Tuning a nanobody against a phage ABA sandwich domain

The target is a phage ABA sandwich domain-containing protein from Bacillaceae, possibly just one domain of it: MNKKDRIVREILGWKEHGKNCWYDVEKDAFVHESYFLPEKFMEHAMVIVKKLEMFGVKYRTNGVSIVCFDNAVGTGATLPEAITDAAYALIEDYYSVAENRS

The starting binder is a nanobody of 117 residues: QVQLQESGGGLVEAGGSLRLSCLGSGLIYSFSMVGWFRQAPGKEREFVASIFWRIGSINYADSVKGRFTISRDNAKNTVYLQMSSLKPEDTAVYYCAGSLSVTLNVWGQGTQVTVSS

The two are predicted to dock like this:
Amino acid sequence: MNKKDRIVREILGWKEHGKNCWYDVEKDAFVHESYFLPEKFMEHAMVIVKKLEMFGVKYRTNGVSIVCFDNAVGTGATLPEAITDAAYALIEDYYSVAENRS
Amino acid sequence: QVQLQESGGGLVEAGGSLRLSCLGSGLIYSFSMVGWFRQAPGKEREFVASIFWRIGSINYADSVKGRFTISRDNAKNTVYLQMSSLKPEDTAVYYCAGSLSVTLNVWGQGTQVTVSS
């Protein structure tokens, strides 16, 4: 499962359906991966930020290359890449804590 | 269609406790995140607490840490907010909401919590 797949599943609620495609339960429709490119487009990256902030995750950034979601840090050559990387780091931290509690 | 319904609100004295419930519809597809929000008269809606449904990770607003506890019961498709040490400033309509898709959040209708004195 790639980085974007984890973000989409855990933050946005879409269900993986094969390679490059997602199922949107609310719309009962399939969505090709090309419709959500958060590493490329700031508008798509901000969907991640707004969802996380709405649900209490604190967003901090230097505006260009470093992003934090709470204590999880992401980096990239662009802000959209850094946002995406930080969202993945947050989810990986969550999974790591859950596994250690078992 | 996914729906959320809150219950458990009411009138309580300062220092008291209430437990709010948020019941999801019977859809087999779960939310990614579910949270509690509140809106006092004349104020903007604010975040209270959230849970990542599948992972179980939890977040709280600073104003409620140590007093409120969010939890879930997967078998009942229900999220709870246990409120303790209630203060008059906790008076608000409490909403639950869940993240279902890229653009869609589902909101409940709200339940009134009034903390007297």
């Amino acid at each position: 499962m790639n980085k974007k797949d984890r973000i989409v599943r855990e933050i946005l609620g879409w269900k993986e359906h094969g390679k490059n495609c997602w199922y949107d339960v609310e719309k009962d429709a399939f969505v090709h991966e090309s419709y959500f490119l958060p590493e490329k487009f700031m508008e798509h990256a901000m969907v991640i930020v707004k969802k996380l902030e709405m649900f209490g995750v604190k967003y901090r950034t230097n505006g260009v290359s470093i992003v934090c979601f709470d204590n999880a840090v992401g980096t990239g050559a662009t802000l959209p890449e850094a946002i995406t990387d930080a969202a993945y780091a947050l989810i990986e931290d969550y999974y790591s804590v859950a596994e250690n509690r078992s | 269609q996914v729906q959320l319904q809150e219950s458990g609100g009411g009138l309580v004295e300062a220092g008291g406790s209430l437990r709010l419930s948020c019941l999801g519809s019977g859809l087999i597809y779960s939310f990614s995140m579910v949270g509690w929000f509140r809106q006092a008269p004349g104020k903007e809606r604010e975040f209270v607490a959230s849970i990542f449904w599948r992972i179980g990770s939890i977040n709280y607003a600073d104003s409620v840490k140590g007093r409120f506890t969010i939890s879930r019961d997967n078998a009942k498709n229900t999220v709870y907010l246990q409120m303790s040490s209630l203060k008059p400033e906790d008076t608000a309509v409490y909403y639950c909401a869940g993240s279902l898709s890229v653009t869609l959040n589902v909101w409940g209708q709200g339940t009134q919590v009034t903390v007297s004195s």

Numbering runs sequentially along each chain, with no antibody scheme. Every structure and every effect on binding here is a computed prediction, with nothing measured.

The site combines helical stretches around the target's Glu10, Ile11, Lys51, Phe55 and Tyr94 with neighboring loops. At the start, the nanobody's CDR1 meets Glu10 and Ile11, CDR2 reaches Tyr94, and CDR3 hydrogen bonds to Lys51. Framework residues lie against the target's Met54 and Phe55.

We begin with Ser32 to Leu in CDR1. The serine rests against the target's Glu10 and Ile11 and hydrogen bonds to the Ile11 backbone. The predicted result is a large loss in binding relative to the starting design. The variant cannot be placed reliably on the target. Leucine is bulkier and has no hydroxyl, so it probably suits this close polar contact poorly.

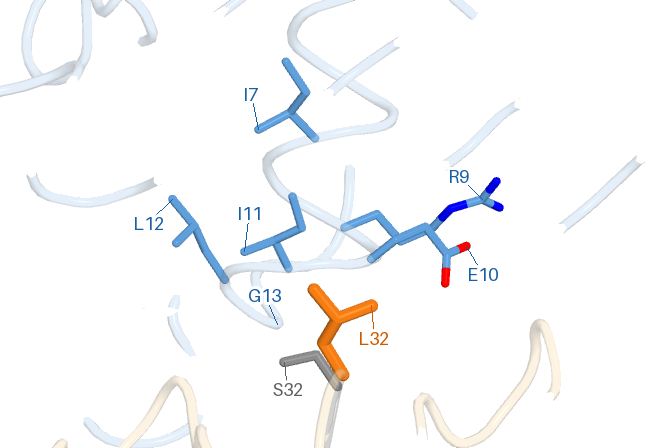
Ser32 to Leu, laid onto the earlier pose near the target's Glu10 and Ile11, with the old side chain gray, the new one orange and target residues blue. Throughout, dashed lines are the polar contacts of just the one model drawn; a bond that most other predictions lack is treated as absent in the text.

Phe52 to Tyr changes a CDR2 ring that sits against the target's Leu52, Val57 and Tyr94. Swapping in tyrosine is expected to leave a much weaker binder. No dependable pose emerges. The only addition is a hydroxyl, which suggests that this greasy patch lacks either room or a partner for it.

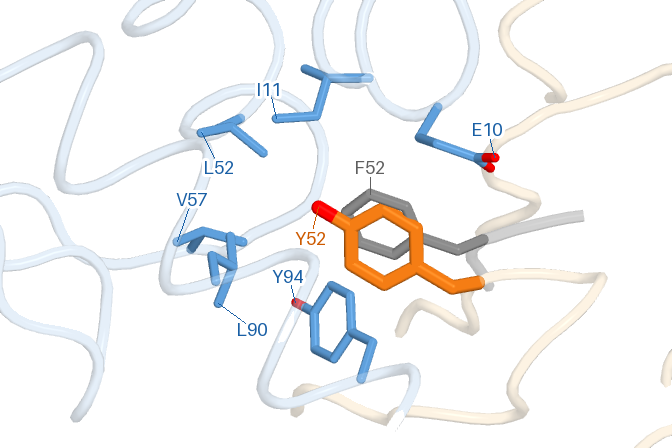
Phe52 to Tyr among the target's Leu52, Val57 and Tyr94.

The next variant pairs Ser99 to Glu with Leu100 to Trp in CDR3. Ser99 hydrogen bonds to the target's Lys51 and Ile11 backbone and touches Phe55, while Leu100 leans on Glu26. The short version: likely much worse binding. The complex becomes too uncertain to read. A buried charge or an oversized ring could be responsible, but this variant cannot separate them.

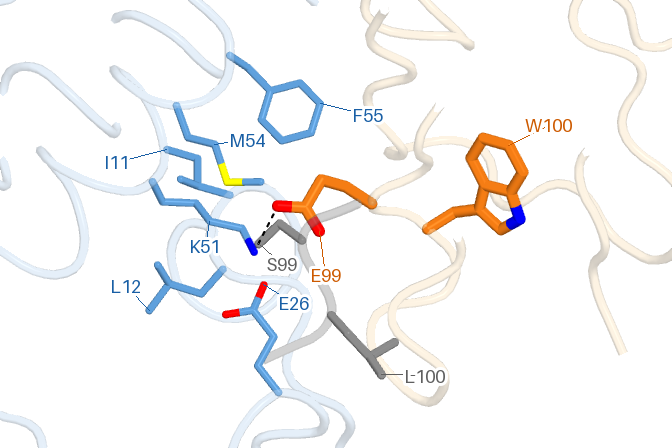
Ser99 to Glu and Leu100 to Trp near the target's Ile11, Glu26, Lys51 and Phe55.

Tyr29 to Ser and Met33 to Ile come together in CDR1. Tyr29 only grazes the target's Lys15, and Met33 lies against Ile11, Lys51 and Phe55. The binding outlook is likely positive, and the pair becomes the working design. Ser29 has no stable target contact, while Ile33 keeps Ile11 and Phe55. The binder's Ser30 backbone gains a hydrogen bond to Lys15, and its Leu100 stops packing on Glu26. Smaller side chains may let CDR1 settle, though neither mutation can take the credit alone.

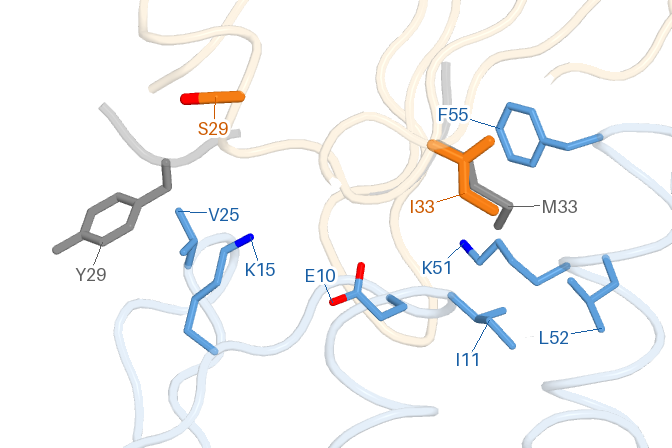
Tyr29 to Ser and Met33 to Ile with the target's Ile11, Lys15, Lys51 and Phe55.

Ala97 to Tyr alters the base of CDR3, where the alanine just brushes the target's Phe55. The mutation makes predicted binding far weaker, and no convincing pose is found. A faint contact need not mean spare room: the new ring may intrude on the space Phe55 occupies.

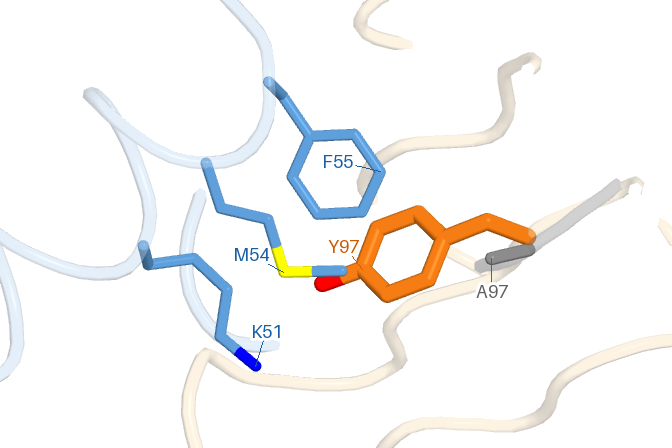
Ala97 to Tyr, laid onto the earlier pose beside the target's Lys51, Met54 and Phe55.

Ile33 to Arg replaces the CDR1 side chain lying against the target's Ile11 and Phe55. Versus the working design, computed binding is much weaker, with no trustworthy placement. Methionine and isoleucine both fit here, so the likely trouble is a long, charged group on a hydrophobic surface near the target's positive Lys51.

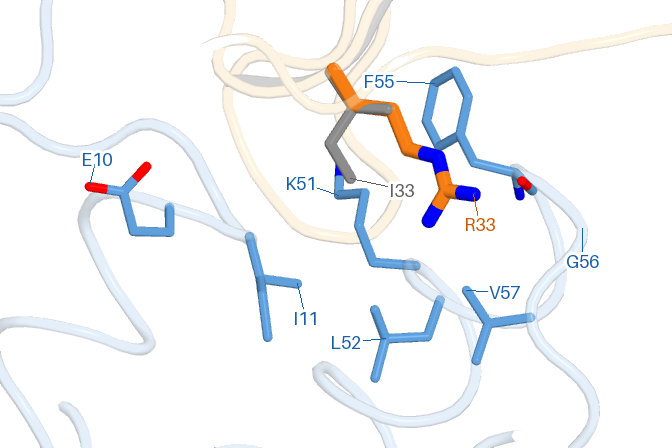
Ile33 to Arg, laid onto the earlier pose near the target's Ile11, Lys51 and Phe55.

Leu100 to Glu changes a CDR3 residue that now only skims the target's Leu12, Gly13 and Trp14. The prediction is a large loss relative to the working design, and the pose is unresolved. Such light contacts do not explain this, although a negative charge may be unwelcome near the target's Glu26.

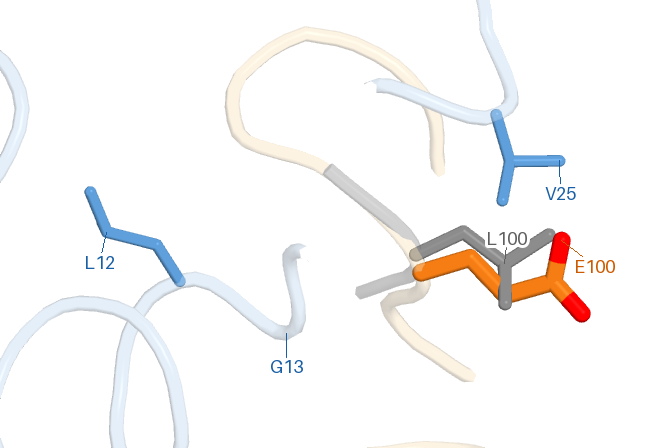
Leu100 to Glu beside the target's Leu12, Gly13 and Val25.

Now comes Ser99 to Pro. In the working design, this serine hydrogen bonds to the target's Lys51 and Leu12 backbone and presses against Lys51 and Phe55. Swapping in proline should leave a far weaker binder, by prediction. Pro99 retains only Phe55. New hydrogen bonds form elsewhere, but the binder's Ser30 loses Lys15 and its Ser32 loses Ile11. Proline may constrain the loop awkwardly while replacing little of what serine supplied.

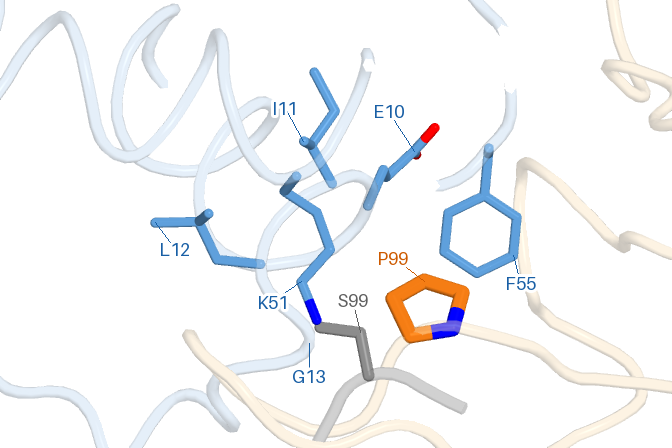
Ser99 to Pro with the target's Ile11, Leu12, Lys51 and Phe55.

Ser57 to Thr adds a methyl group to a CDR2 residue touching the target's Tyr94. In short, binding is likely worse. Thr57 still touches Tyr94. Over in CDR3, Ser101 loses its backbone hydrogen bond to the target's Leu12, and Thr103 gains a hydrogen bond to Glu26. The local contacts offer no clear explanation.

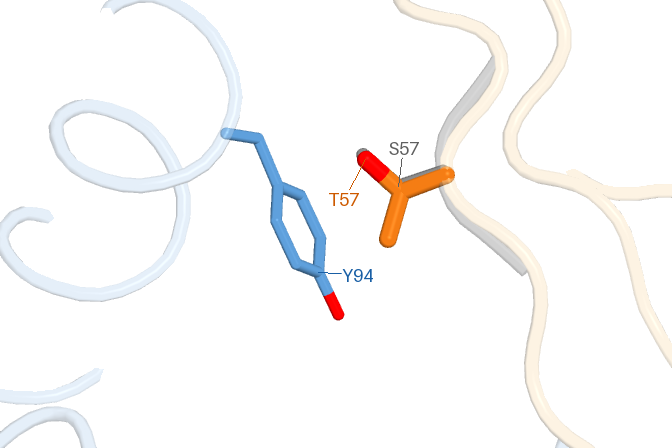
Ser57 to Thr against the target's Tyr94.

Val102 to Pro sits in CDR3, where the valine nestles against the target's Leu12, Trp14 and Val47. The outlook for binding is likely positive, and this mutation joins the working design. Pro102 gives up Val47, keeps Leu12 and Trp14, and adds a backbone hydrogen bond to Lys51. The binder's Ser32 also gains a bond to the target's Gly13 backbone. Proline plausibly holds the turn in a useful shape while still offering a nonpolar face.

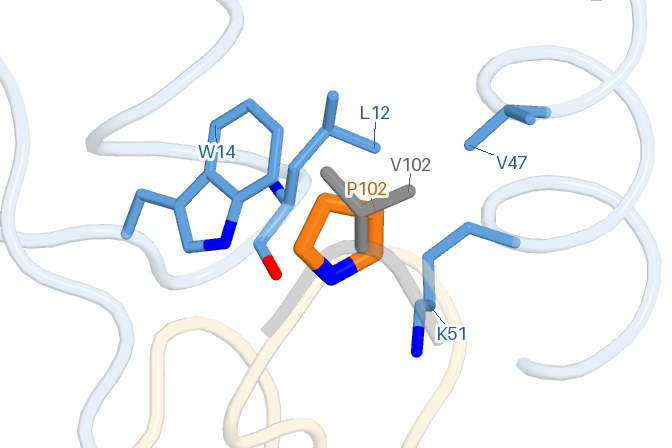
Val102 to Pro with the target's Leu12, Trp14, Val47 and Lys51.

Ser99 to Ile removes the CDR3 hydroxyl of a residue that hydrogen bonds to the target's Leu12 backbone and Lys51, beside Phe55. It makes modelled binding stronger and is carried forward. Ile99 packs against Leu12, Lys51 and Phe55. The binder's Asp62 gains a salt bridge to the target's Lys58, and its Ser101 and Thr103 engage Glu26, while a few contacts lapse, including the Ser101 backbone bond to Leu12. Filling this largely hydrophobic spot, without proline's backbone constraint, seems worth more than serine's hydrogen bonds.

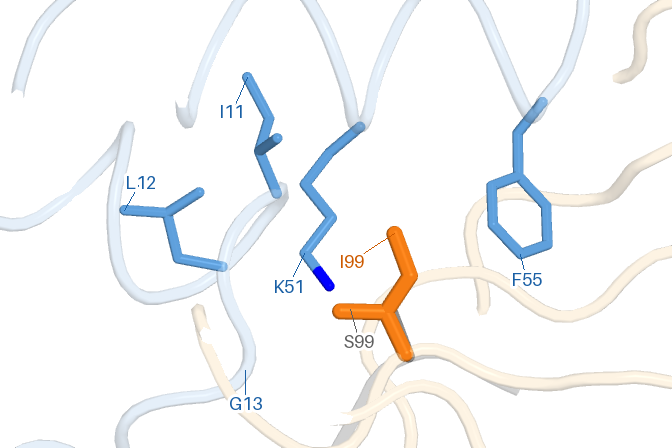
Ser99 to Ile between the target's Leu12, Lys51 and Phe55.

Gly98 to Trp changes the neighboring CDR3 residue, which has only a glancing contact with the target's Phe55. Against the working design, predicted binding is far weaker. Trp98 finds no lasting target contact, and the binder loses its links from Ser30 to Lys15, Asp62 to Lys58 and Leu100 to Val25. The loop may depend on glycine's small size or flexibility.

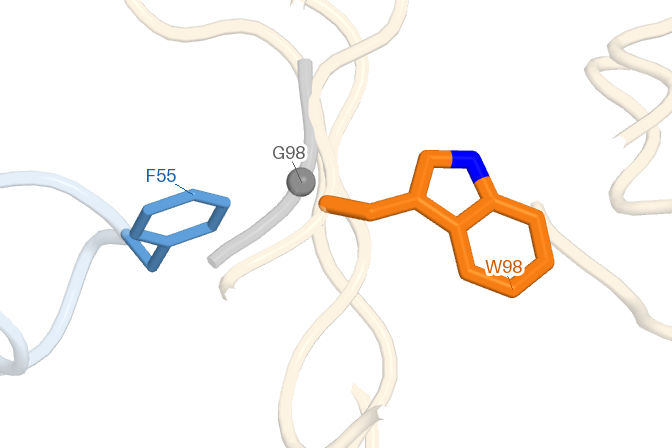
Gly98 to Trp near the target's Phe55.

Ile99 to Glu puts an acid where the binder packs against the target's Leu12, Lys51 and Phe55. The computed result is a large loss in binding, with no credible pose. This time glutamate is the only change. Pairing with Lys51 might look attractive, but it probably cannot repay the cost of burying a charge between Leu12 and Phe55.

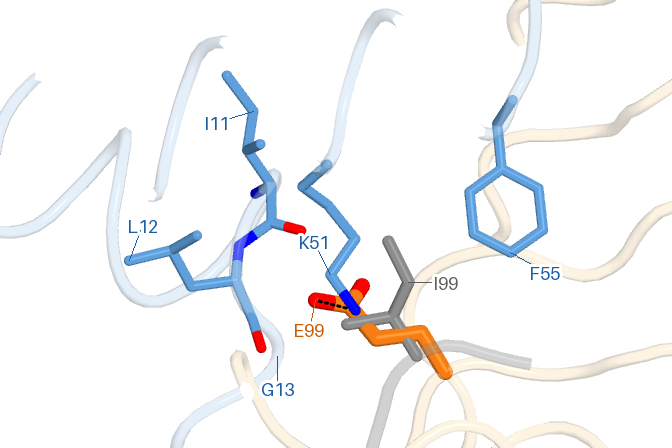
Ile99 to Glu with the target's Leu12, Lys51 and Phe55.

Gly35 to Arg changes a residue at the end of CDR1 that lies just within reach of the target's Phe55. Swapping in arginine is predicted to leave a much weaker binder, and the complex has no reliable arrangement. A long, charged side chain probably crowds the space that glycine leaves for Phe55.

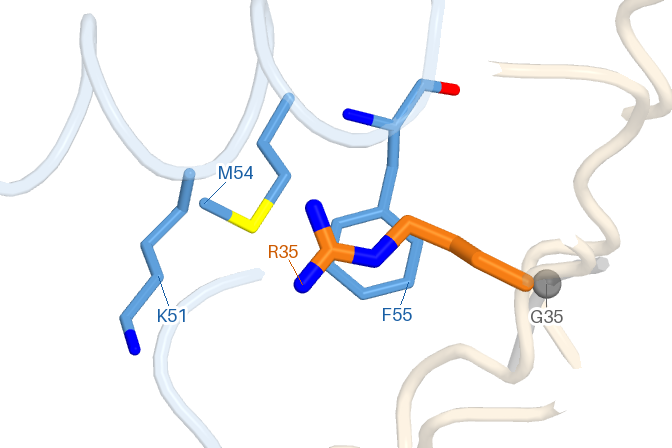
Gly35 to Arg, laid onto the earlier pose by the target's Lys51, Met54 and Phe55.

Arg54 to Trp in CDR2 arrives with Ile99 to Leu in CDR3. Arg54 forms a salt bridge with the target's Glu10, despite lying against the like-charged Arg9, and Ile99 touches Leu12, Lys51 and Phe55. The short version: likely worse binding. Trp54 makes no consistent target contact, while Leu99 keeps isoleucine's partners and adds Ile11. The binder's Ser32 loses Ile11, and its Phe52 loses the target's Leu52. The missing salt bridge is a reasonable suspect, but neither mutation is tested alone.

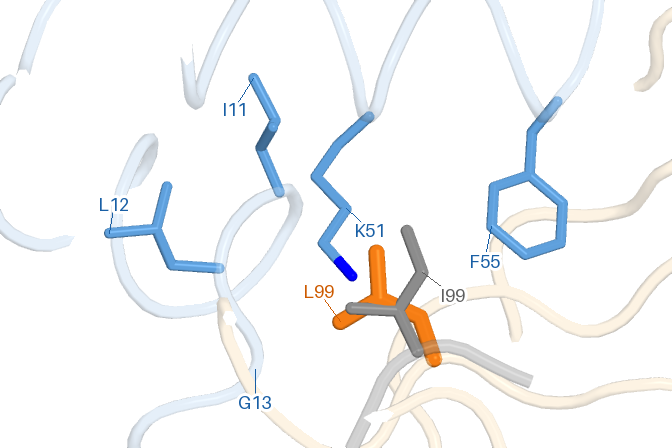
Ile99 to Leu with the target's Ile11, Leu12, Lys51 and Phe55.

Ser32 to Leu returns on the current working design, where the serine still touches the target's Glu10 and Ile11 and bonds to the Ile11 backbone. The predicted binding outlook is strongly negative. The nanobody shifts, bringing Leu32 against the target's Tyr94 and its own Phe52 against Leu90, away from the target's Leu52. Two backgrounds now suggest that leucine cannot occupy serine's snug position.

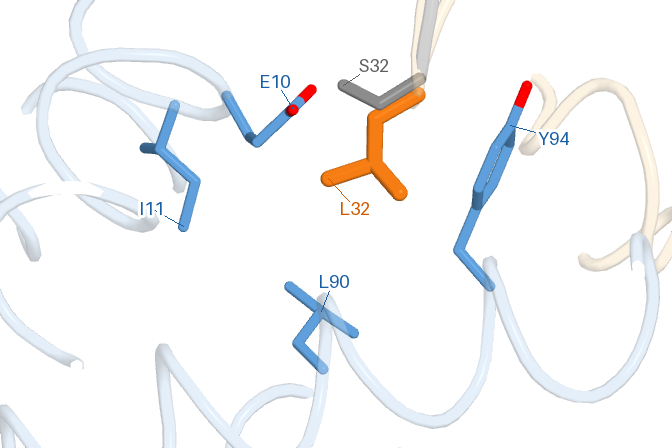
Ser32 to Leu, with the old binder laid onto the new pose and the target's Glu10, Ile11, Leu90 and Tyr94 drawn.

Pro102 to Ile replaces the CDR3 ring that rests on the target's Leu12 and Trp14 and bonds to Lys51 through its backbone. It makes expected binding far weaker. Ile102 keeps those contacts and adds the target's Phe36 and Val47, yet the binder loses links from Asp62 to Lys58, Ser101 to Glu26 and Thr103 to Lys27. Since proline also beats valine, loop shape seems to matter more here than extra hydrophobic contact.

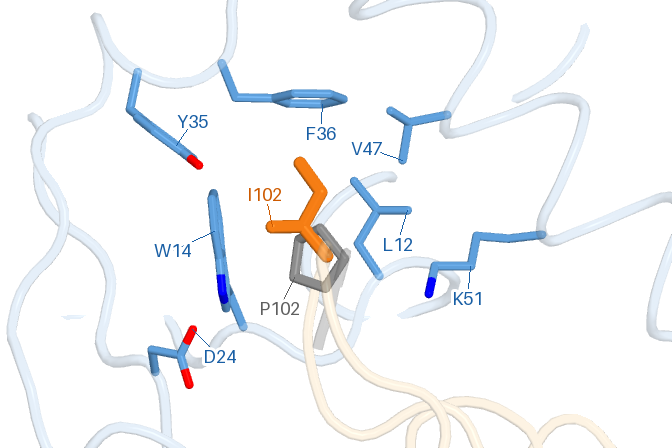
Pro102 to Ile among the target's Leu12, Trp14, Phe36, Val47 and Lys51.

The best design overall carries Tyr29 to Ser, Met33 to Ile, Ser99 to Ile and Val102 to Pro. It has a confidently modelled interface and is predicted to bind far better than the start: QVQLQESGGGLVEAGGSLRLSCLGSGLISSFSIVGWFRQAPGKEREFVASIFWRIGSINYADSVKGRFTISRDNAKNTVYLQMSSLKPEDTAVYYCAGILSPTLNVWGQGTQVTVSS

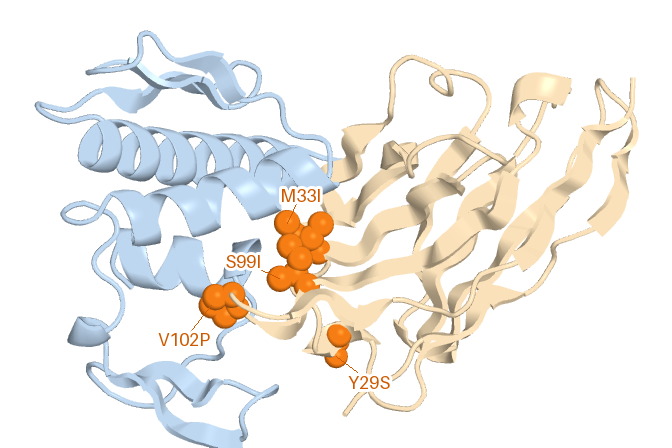
The final complex, with the target pale blue, the binder pale orange and the side chains that differ from the start as orange spheres.

The predictions favor a binder that surrounds the target's Phe55 with nonpolar side chains: Ile33, Phe37, Phe47 and Ile99, the last also covering Leu12 and Lys51. They favor phenylalanine at binder position 52 for the target's Leu52, Val57 and Tyr94, and proline at 102 against Leu12 and Trp14. The preferred polar contacts include a small Ser32 at the target's Ile11 backbone, CDR3 hydrogen bonds to Lys51 and Glu26 and, less certainly, Arg54 paired with Glu10.

On the binder, the predictions argue against arginine at 33, glutamate at 99 or 100, proline at 99, and even the small additions of tyrosine at 52 or threonine at 57. They also argue against large replacements for Gly35, Ala97 and Gly98, whose small size appears to leave room for the target's Phe55.